The target is ribosome-binding factor A from Alphaproteobacteria.

Target sequence: MPVLKLYKDKNIDCKIDLVLIEDYLIKIMNAELNAKFENCQIIWITTEIFKSEYKIYGELLLRKNENRTNLIKNNFLNKIGKKLSKSFSTNIRLRSFSIKDELINAAQIKLGEDDDR

Starting minibinder sequence: MTQEEYEQEIERLAEELEELGATDDASDMRFGLQWVLNGDPVALELFKFLSGDFDDPEVKAIFDRAVEVLERLKAVLS

Backbone model:
């Protein structure tokens, strides 16, 4: 973590290369959330968003971190929200969820990696 | 021009943005400087993305000037 999931309506296109937007988002996660680059993940989900003025909806999943205040998180969400809204010319809604470590279980599986015994 | 003089010009431009109330834009300008100083290979392209269409022509003009300064700084650093 952090993991940023971005649900985008299928009819909304970005004028800018998505790779540049992803690089921007990861850099701001590093600078403002103190996240390491290797821990940041951006996921785009193209779908249909009905009867909402917010044609992009985002969820930011974080580990709970005492040094990461609500002010820090709100400033981050507002900053990236403004850039995403301009980049896609649409309204955006963002939420963050800070998850206690005891509620998180994880596995990482790398295909074709050989484990030393 | 020296690297320090280019850095000072970017800071002056960021201060102009703050005087206009464009605090988030000033923060982005300072990040763009750090990306160039760190040798990030996409720093200029990303900064040009940040200097895209602005509603305020004064803010846009300041970012267009910053692009010119950062281009020169990158040339000096290479």
């Amino acid at each position: 973590m952090p993991v940023l999931k971005l649900y985008k309506d299928k009819n909304i296109d970005c004028k800018i290369d998505l790779v540049l937007i992803e690089d921007y988002l990861i850099k701001i996660m590093n600078a403002e959330l103190n996240a390491k680059f290797e821990n940041c993940q951006i996921i785009w989900i193209t779908t249909e968003i009905f009867k909402s003025e917010y044609k992009i909806y985002g969820e930011l999943l974080l580990r709970k971190n005492e040094n990461r205040t609500n002010l820090i998180k709100n400033n981050f969400l507002n900053k990236i929200g403004k850039k995403l809204s301009k980049s896609f010319s649409t309204n955006i809604r963002l939420r963050s969820f800070s998850i206690k470590d005891e509620l998180i279980n994880a596995a990482q599986i790398k295909l074709g990696e050989d484990d030393d015994r | 021009m020296t690297q320090e003089e280019y850095e000072q010009e970017i800071e002056r431009l960021a201060e102009e943005l703050e005087e206009l109330g464009a605090t988030d834009d000033a923060s982005d300008m300072r990040f763009g400087l750090q990306w160039v100083l760190n040798g990030d290979p996409v720093a200029l392209e990303l900064f040009k993305f940040l200097s895209g269409d602005f509603d305020d022509p004064e803010v846009k003009a300041i970012f267009d000037r910053a692009v010119e300064v950062l281009e020169r700084l990158k040339a000096v650093l290479s």

All structures and outcomes here are computed, not measured, with each effect judged by comparing predicted interfaces.

## Round 1

Problem: Binder F31, in helix 2, packs against target I28 and A31, while loop residue F54 only grazes target K83 and K86. What does F31Y+F54I do to the starting design?

Solution: Predicted affinity rises sharply, and this design becomes the incumbent. Y31 keeps the packing and adds a hydrogen bond to target E32, while I54 makes no lasting contact. Binder D53 also gains a hydrogen bond to target S87. The tyrosine hydroxyl plausibly helps, though the two mutations share the credit.

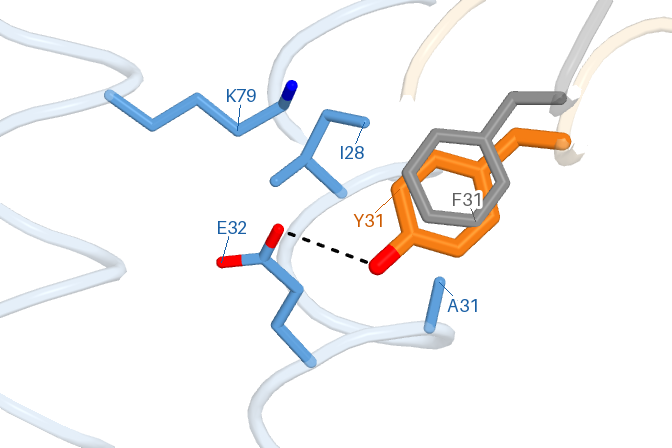
F31Y beside target I28, A31, E32 and K79, with the old side chain gray, the new one orange and target residues blue. Each close-up shows one of several predicted models, with close polar atoms joined by dashes; the text goes by what most predictions agree on, which may be fewer bonds.

## Round 2

Problem: In binder helix 3, L46 rests on target Y24 and K27, and D53 forms a salt bridge with target K83 and a hydrogen bond to S87. How does L46I+D53L fare?

Solution: Predicted affinity rises, so both mutations are carried forward. I46 adds packing on target D23, and L53 lies against target K83 and K86. Binder D25 and D28 now form salt bridges with K83, which may free position 53 to cover the greasy stems of the lysines.

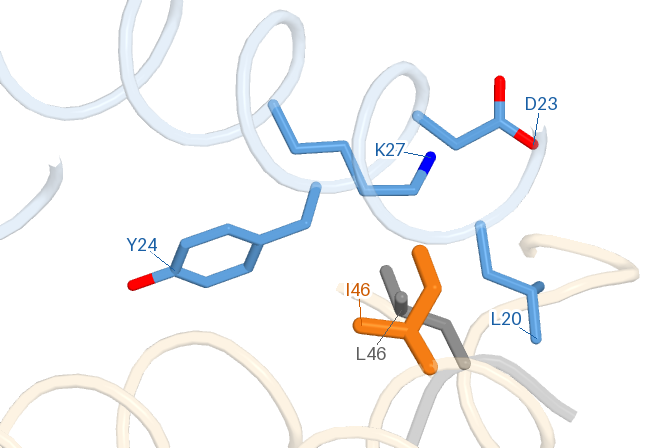
L46I with target L20, D23, Y24 and K27.

## Round 3

Problem: Binder D25 pairs with target K83, and L50 packs on target Y24 and K83. What follows from D25E+L50A?

Solution: Predicted affinity falls steeply, and the incumbent stays. E25 has no stable partner, and A50 only brushes K83. Lost charge pairing, lost nonpolar packing or both could be responsible.

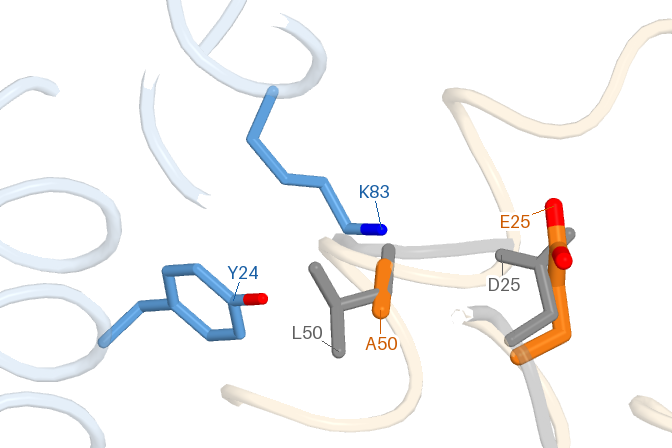
D25E+L50A with target Y24 and K83.

## Round 4

Problem: Binder D24 touches target K79 and forms a salt bridge with K82, while L53 covers target K83 and K86. What is the effect of D24Q+L53Q?

Solution: The pair is dropped because predicted affinity falls. Neutral Q24 still touches K79 but loses the salt bridge. Q53 keeps its neighbors and hydrogen-bonds to target S87, which apparently cannot offset the lost charge or the reduced hydrophobicity.

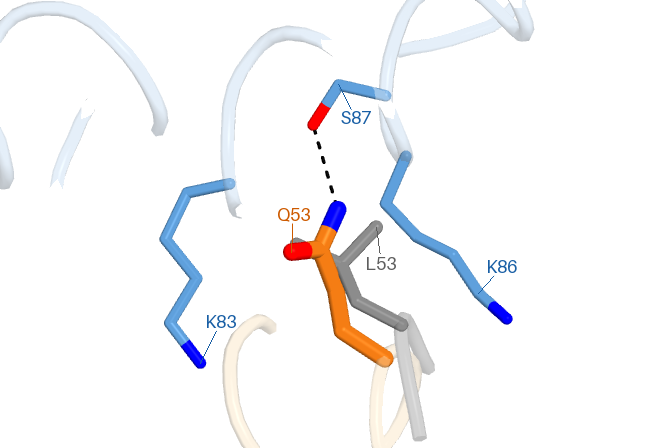
L53Q with target K83, K86 and S87.

## Round 5

Problem: Binder Y31 packs on target I28, A31 and E32 and hydrogen-bonds to E32. How does Y31M compare?

Solution: Predicted affinity falls, leaving tyrosine in place. Methionine still reaches I28 and A31 but loses E32 entirely. This suggests that the site rewards a polar tip as well as a nonpolar body.

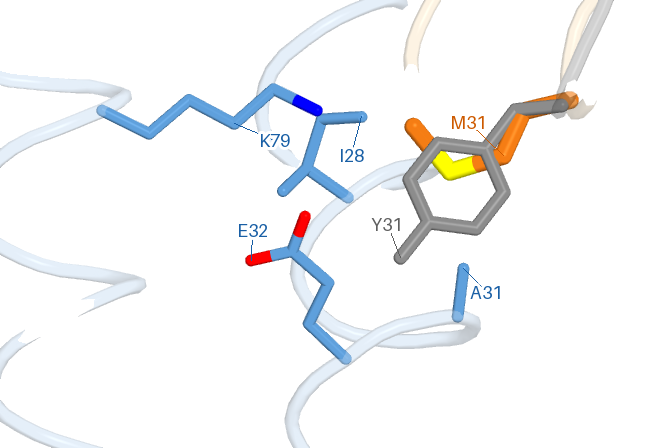
Y31M with target I28, A31, E32 and K79.

## Round 6

Problem: Binder D28 packs against and hydrogen-bonds to target Y24, and forms salt bridges with target K79 and K83. What happens with D28E?

Solution: Although the charge is unchanged, predicted affinity falls and D28 is retained. E28 keeps Y24 and K83 but merely packs against K79. The extra methylene probably moves the carboxylate away from the spot where it can serve both lysines.

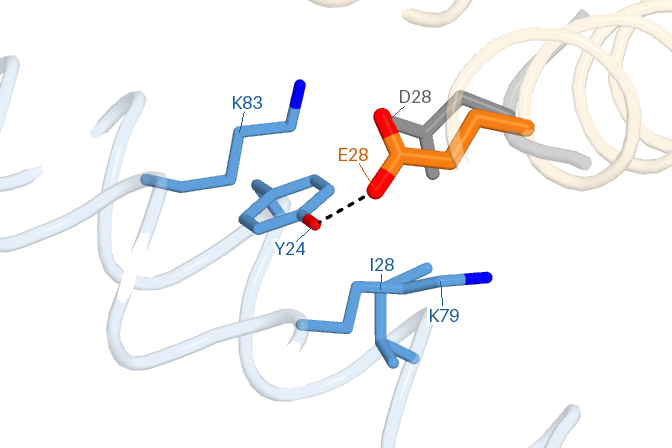
D28E with target Y24, I28, K79 and K83.

## Round 7

Problem: Binder D28 links target Y24, K79 and K83, and Y31 contacts target I28, A31 and E32. What does D28A+Y31W bring?

Solution: A large fall in predicted affinity rules it out. The binder cannot be placed reliably, so its new contacts are unknown. Alanine removes the carboxylate and tryptophan replaces the phenol with a bulkier ring, and either could be at fault.

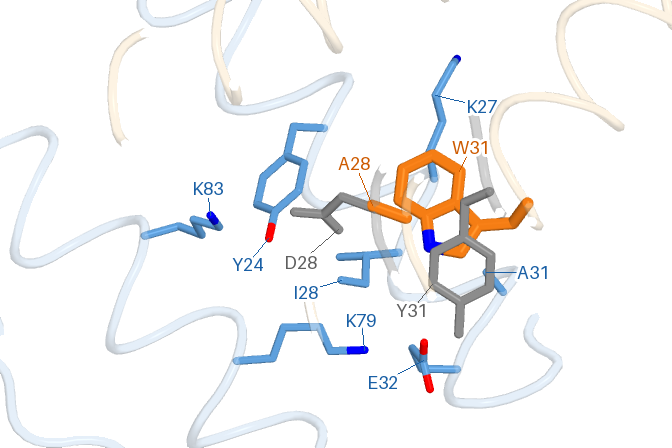
D28A+Y31W with target Y24, K27, I28, A31, E32, K79 and K83.

## Round 8

Problem: W35, in binder helix 2, lies against target K27 and I28. How does W35N change things?

Solution: Predicted affinity falls sharply, so W35 stays. Asparagine touches K27 but no longer reaches I28. A small polar group seems a poor substitute for a broad ring that covers both a lysine stem and a hydrophobic side chain.

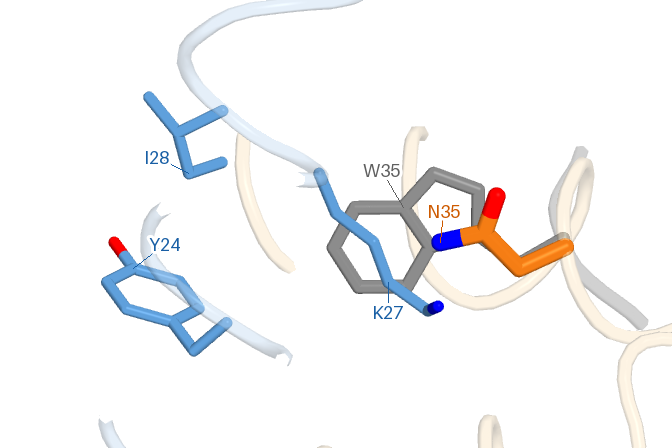
W35N with target Y24, K27 and I28.

## Round 9

Problem: Binder S27 hydrogen-bonds to target K79, and F49, in helix 3, packs on target I16, L20 and I21. Where does S27F+F49N lead?

Solution: Predicted affinity is about level, and the incumbent holds. F27 packs on K79. N49 keeps I16 and L20, loses I21, and hydrogen-bonds to the backbone of target D17, while binder D25 loses its salt bridge. Gains and losses may cancel, so neither mutation is shown to be neutral alone.

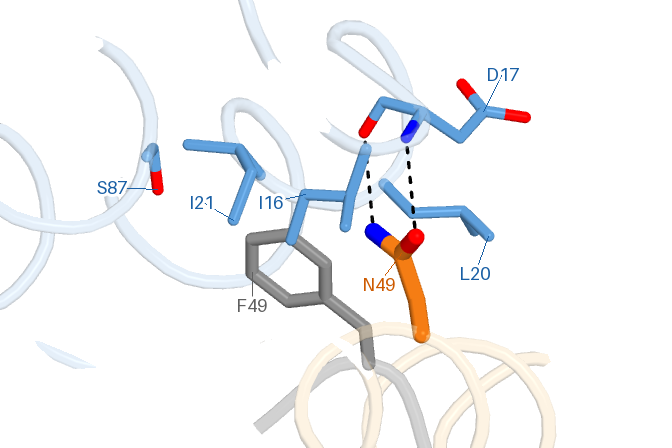
F49N with target I16, D17, L20, I21 and S87.

## Round 10

Problem: Binder F49 still sits on target I16, L20 and I21. What does F49P do?

Solution: Predicted affinity falls, and the mutation is discarded. P49 touches only L20, and binder D25 and L50 lose their contacts with target K83. Proline covers little surface and lacks a backbone amide hydrogen, so it may also disturb helix 3.

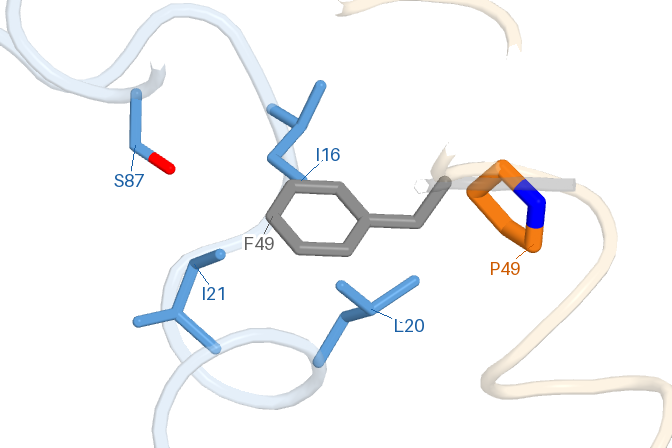
F49P with target I16, L20, I21 and S87.

## Round 11

Problem: Binder I46 packs on target D23, Y24 and K27, near F49 on target I16, L20 and I21. What is the result of I46K+F49L?

Solution: The incumbent stays, as predicted affinity falls steeply and no dependable binding arrangement emerges. Lysine would put a positive charge near target K27, and leucine offers less surface than phenylalanine, but both explanations are conjecture.

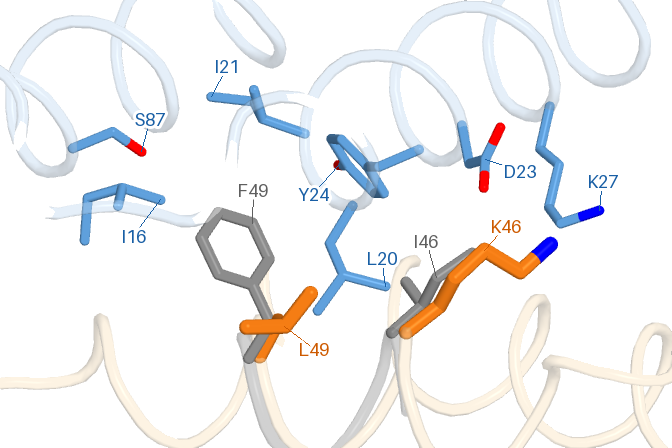
I46K+F49L laid onto the earlier design's pose, with target I16, L20, I21, D23, Y24, K27 and S87.

## Round 12

Problem: Binder Y31 spans target I28, A31 and E32. How does Y31G fare?

Solution: Predicted affinity falls, so Y31 remains. Glycine makes no consistent target contact, and binder D24 loses its salt bridge with target K82. The missing packing and hydrogen bond are likely causes, and glycine may also loosen the helix.

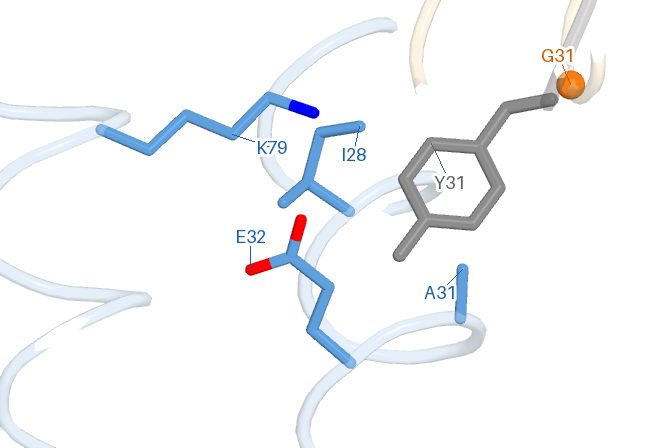
Y31G with target I28, A31, E32 and K79.

## Round 13

Problem: Binder loop residue D40 forms a salt bridge with target K27, while E45, in helix 3, only skims target L20. What comes of D40E+E45L?

Solution: Predicted affinity falls, and neither mutation is kept. E40 preserves the salt bridge and L45 still only skims L20, so the contacts do not explain the decline.

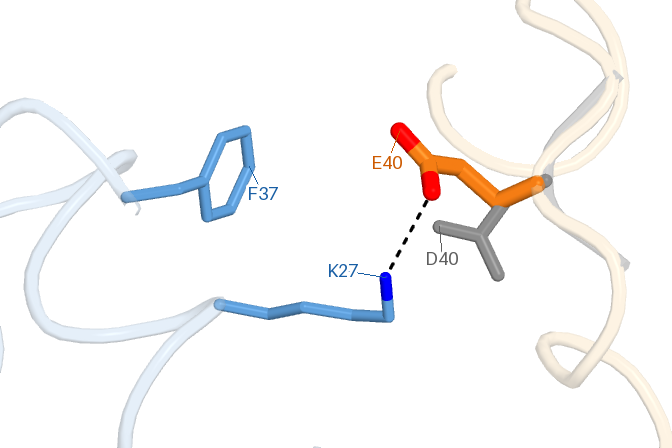
D40E with target K27 and F37.

## Round 14

Problem: Binder D40 again starts out paired with target K27. What does D40Q do alone?

Solution: The result is a fall in predicted affinity, with no change of incumbent. Q40 packs on target K27 and F37, and the backbone of binder P41 hydrogen-bonds to K27. These contacts apparently do not make up for the salt bridge.

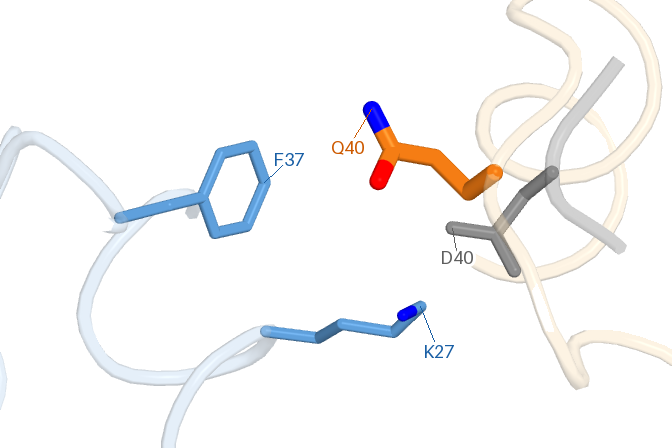
D40Q with target K27 and F37.

## Round 15

Problem: Binder I46 contacts target D23, Y24 and K27, and L50 contacts target Y24 and K83. How does I46A+L50Y turn out?

Solution: Predicted affinity falls sharply, and the pair is rejected. A46 touches only target L20. Y50 extends to target I16 and I21, while binder F49 loses I21 and D25 loses its salt bridge. Alanine may leave a gap, or tyrosine may crowd its neighbors.

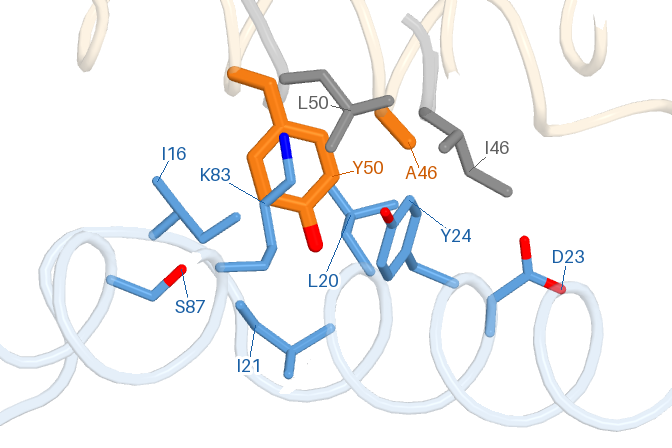
I46A+L50Y with target I16, L20, I21, D23, Y24, K83 and S87.

## Round 16

Problem: Binder D40 offers its carboxylate to target K27. What happens with D40N, an amide of similar size?

Solution: D40 stays, because predicted affinity falls steeply. N40 has no persistent contact with the target. With shape nearly unchanged, the lost charge is the likely cause, and the longer glutamine may have suffered less because it could still pack on K27.

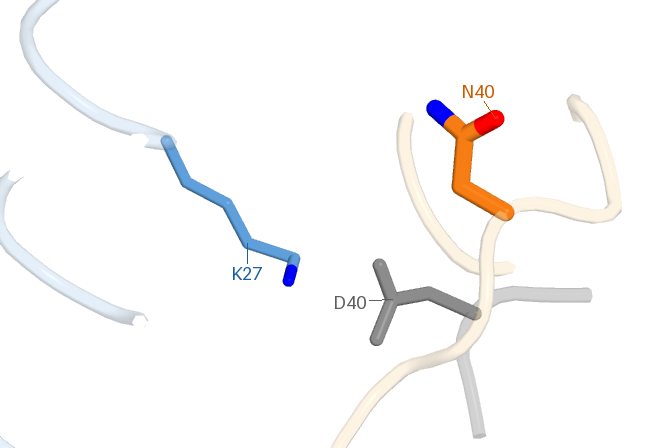
D40N with target K27.

## Round 17

Problem: Binder D28 and L50 both touch target Y24 and K83, and D28 also pairs with target K79. What is the effect of D28Y+L50Y?

Solution: Predicted affinity falls a long way, and the incumbent stands. The modelled binding position is too uncertain to assign contacts. The added rings might crowd Y24, and the lysines lose an acidic partner.

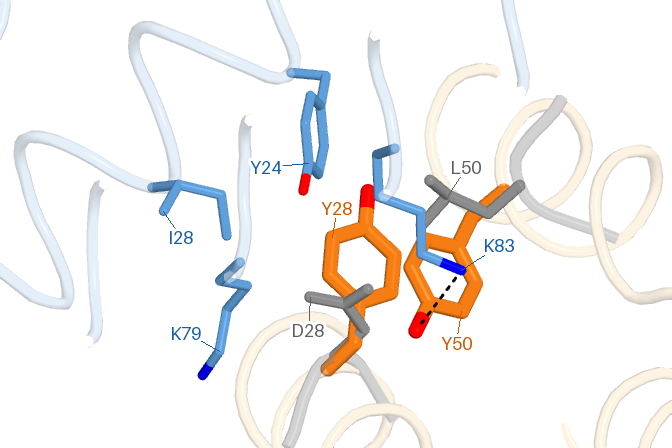
D28Y+L50Y with target Y24, I28, K79 and K83.

## Round 18

Problem: Binder D28 engages target Y24, K79 and K83, while I46 packs on target D23, Y24 and K27. How does D28N+I46Y compare?

Solution: This pair is also dropped after a large fall in predicted affinity, again without a trustworthy pose. Every variant that neutralizes D28 behaves this way, hinting that its charge matters. Each carries a second mutation, however, and here Y46 could simply be too bulky.

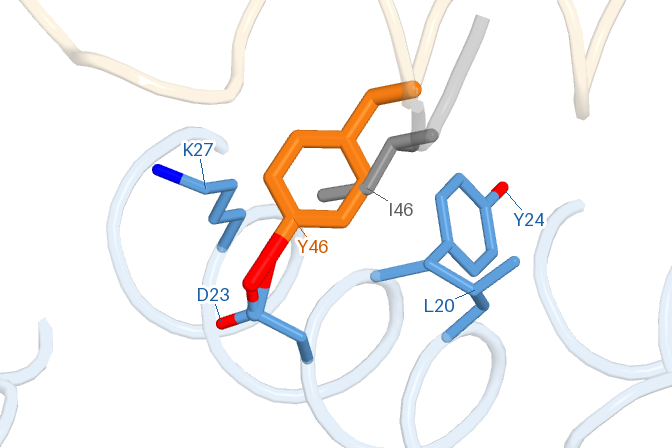
I46Y with target L20, D23, Y24 and K27.

## Round 19

Problem: Binder F49 packs on target I16, L20 and I21. What does F49W do?

Solution: Predicted affinity rises, making this the new incumbent. W49 keeps I16 and I21, gives up L20, reaches target Y24 and K83, and hydrogen-bonds to target S87. Binder E45 and I46 now cover L20, though D24 loses its salt bridge with target K82. The indole probably helps by combining wider packing with a hydrogen bond donor.

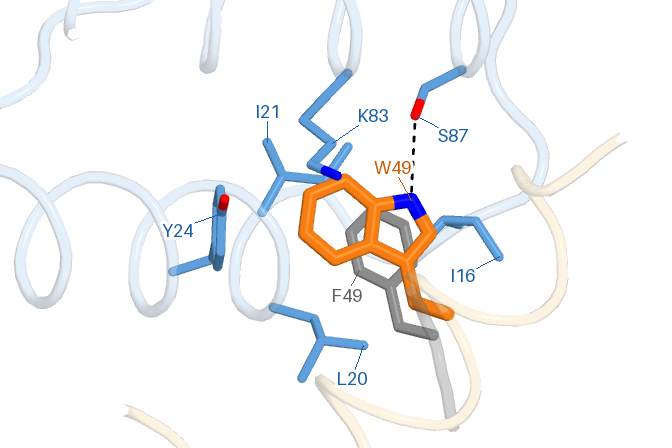
F49W with target I16, L20, I21, Y24, K83 and S87.

## What the predictions favor

The best design overall carries F31Y+L46I+F49W+D53L+F54I. Its interface is modelled with confidence, and its predicted affinity is far above that of the start.

Final sequence: MTQEEYEQEIERLAEELEELGATDDASDMRYGLQWVLNGDPVALEIFKWLSGLIDDPEVKAIFDRAVEVLERLKAVLS

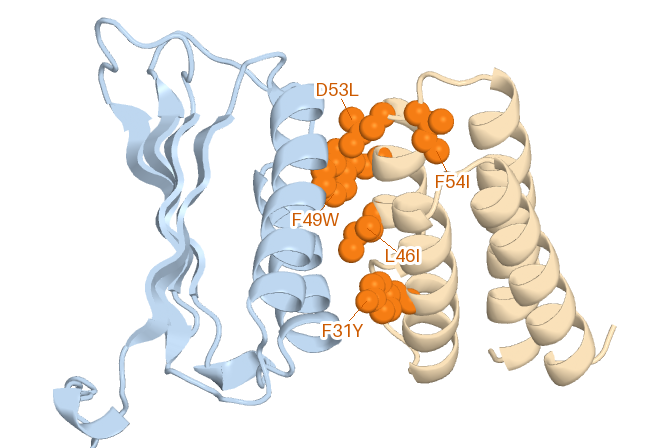
The final complex, with the target pale blue, the binder pale orange and side chains that differ from the start as orange spheres.

The predictions favor aromatic residues that pack broadly at binder positions 31, 35 and 49. Y31 covers target I28 and A31 while hydrogen-bonding to E32. W35 covers target Y24, K27 and I28, and W49 stretches from target I16 and I21 to K83 and S87. Medium-sized nonpolar residues appear to suit positions 46, 50 and 53, against target Y24 and the lysine stems, although these were only ever changed in pairs.

The target's lysines call for well-placed acids, above all binder D28 at target K79 and K83 and binder D40 at target K27. Binder D25 also pairs with K83, but the evidence for it is less direct.

The predictions argue against lengthening D28, neutralizing D40, shrinking W35, replacing Y31 with methionine or glycine, and putting proline at 49. Pairs that neutralize D28, place alanine or tyrosine at 46 or 50, or introduce lysine at 46 all bring large falls in predicted affinity, though the blame within each pair remains unresolved.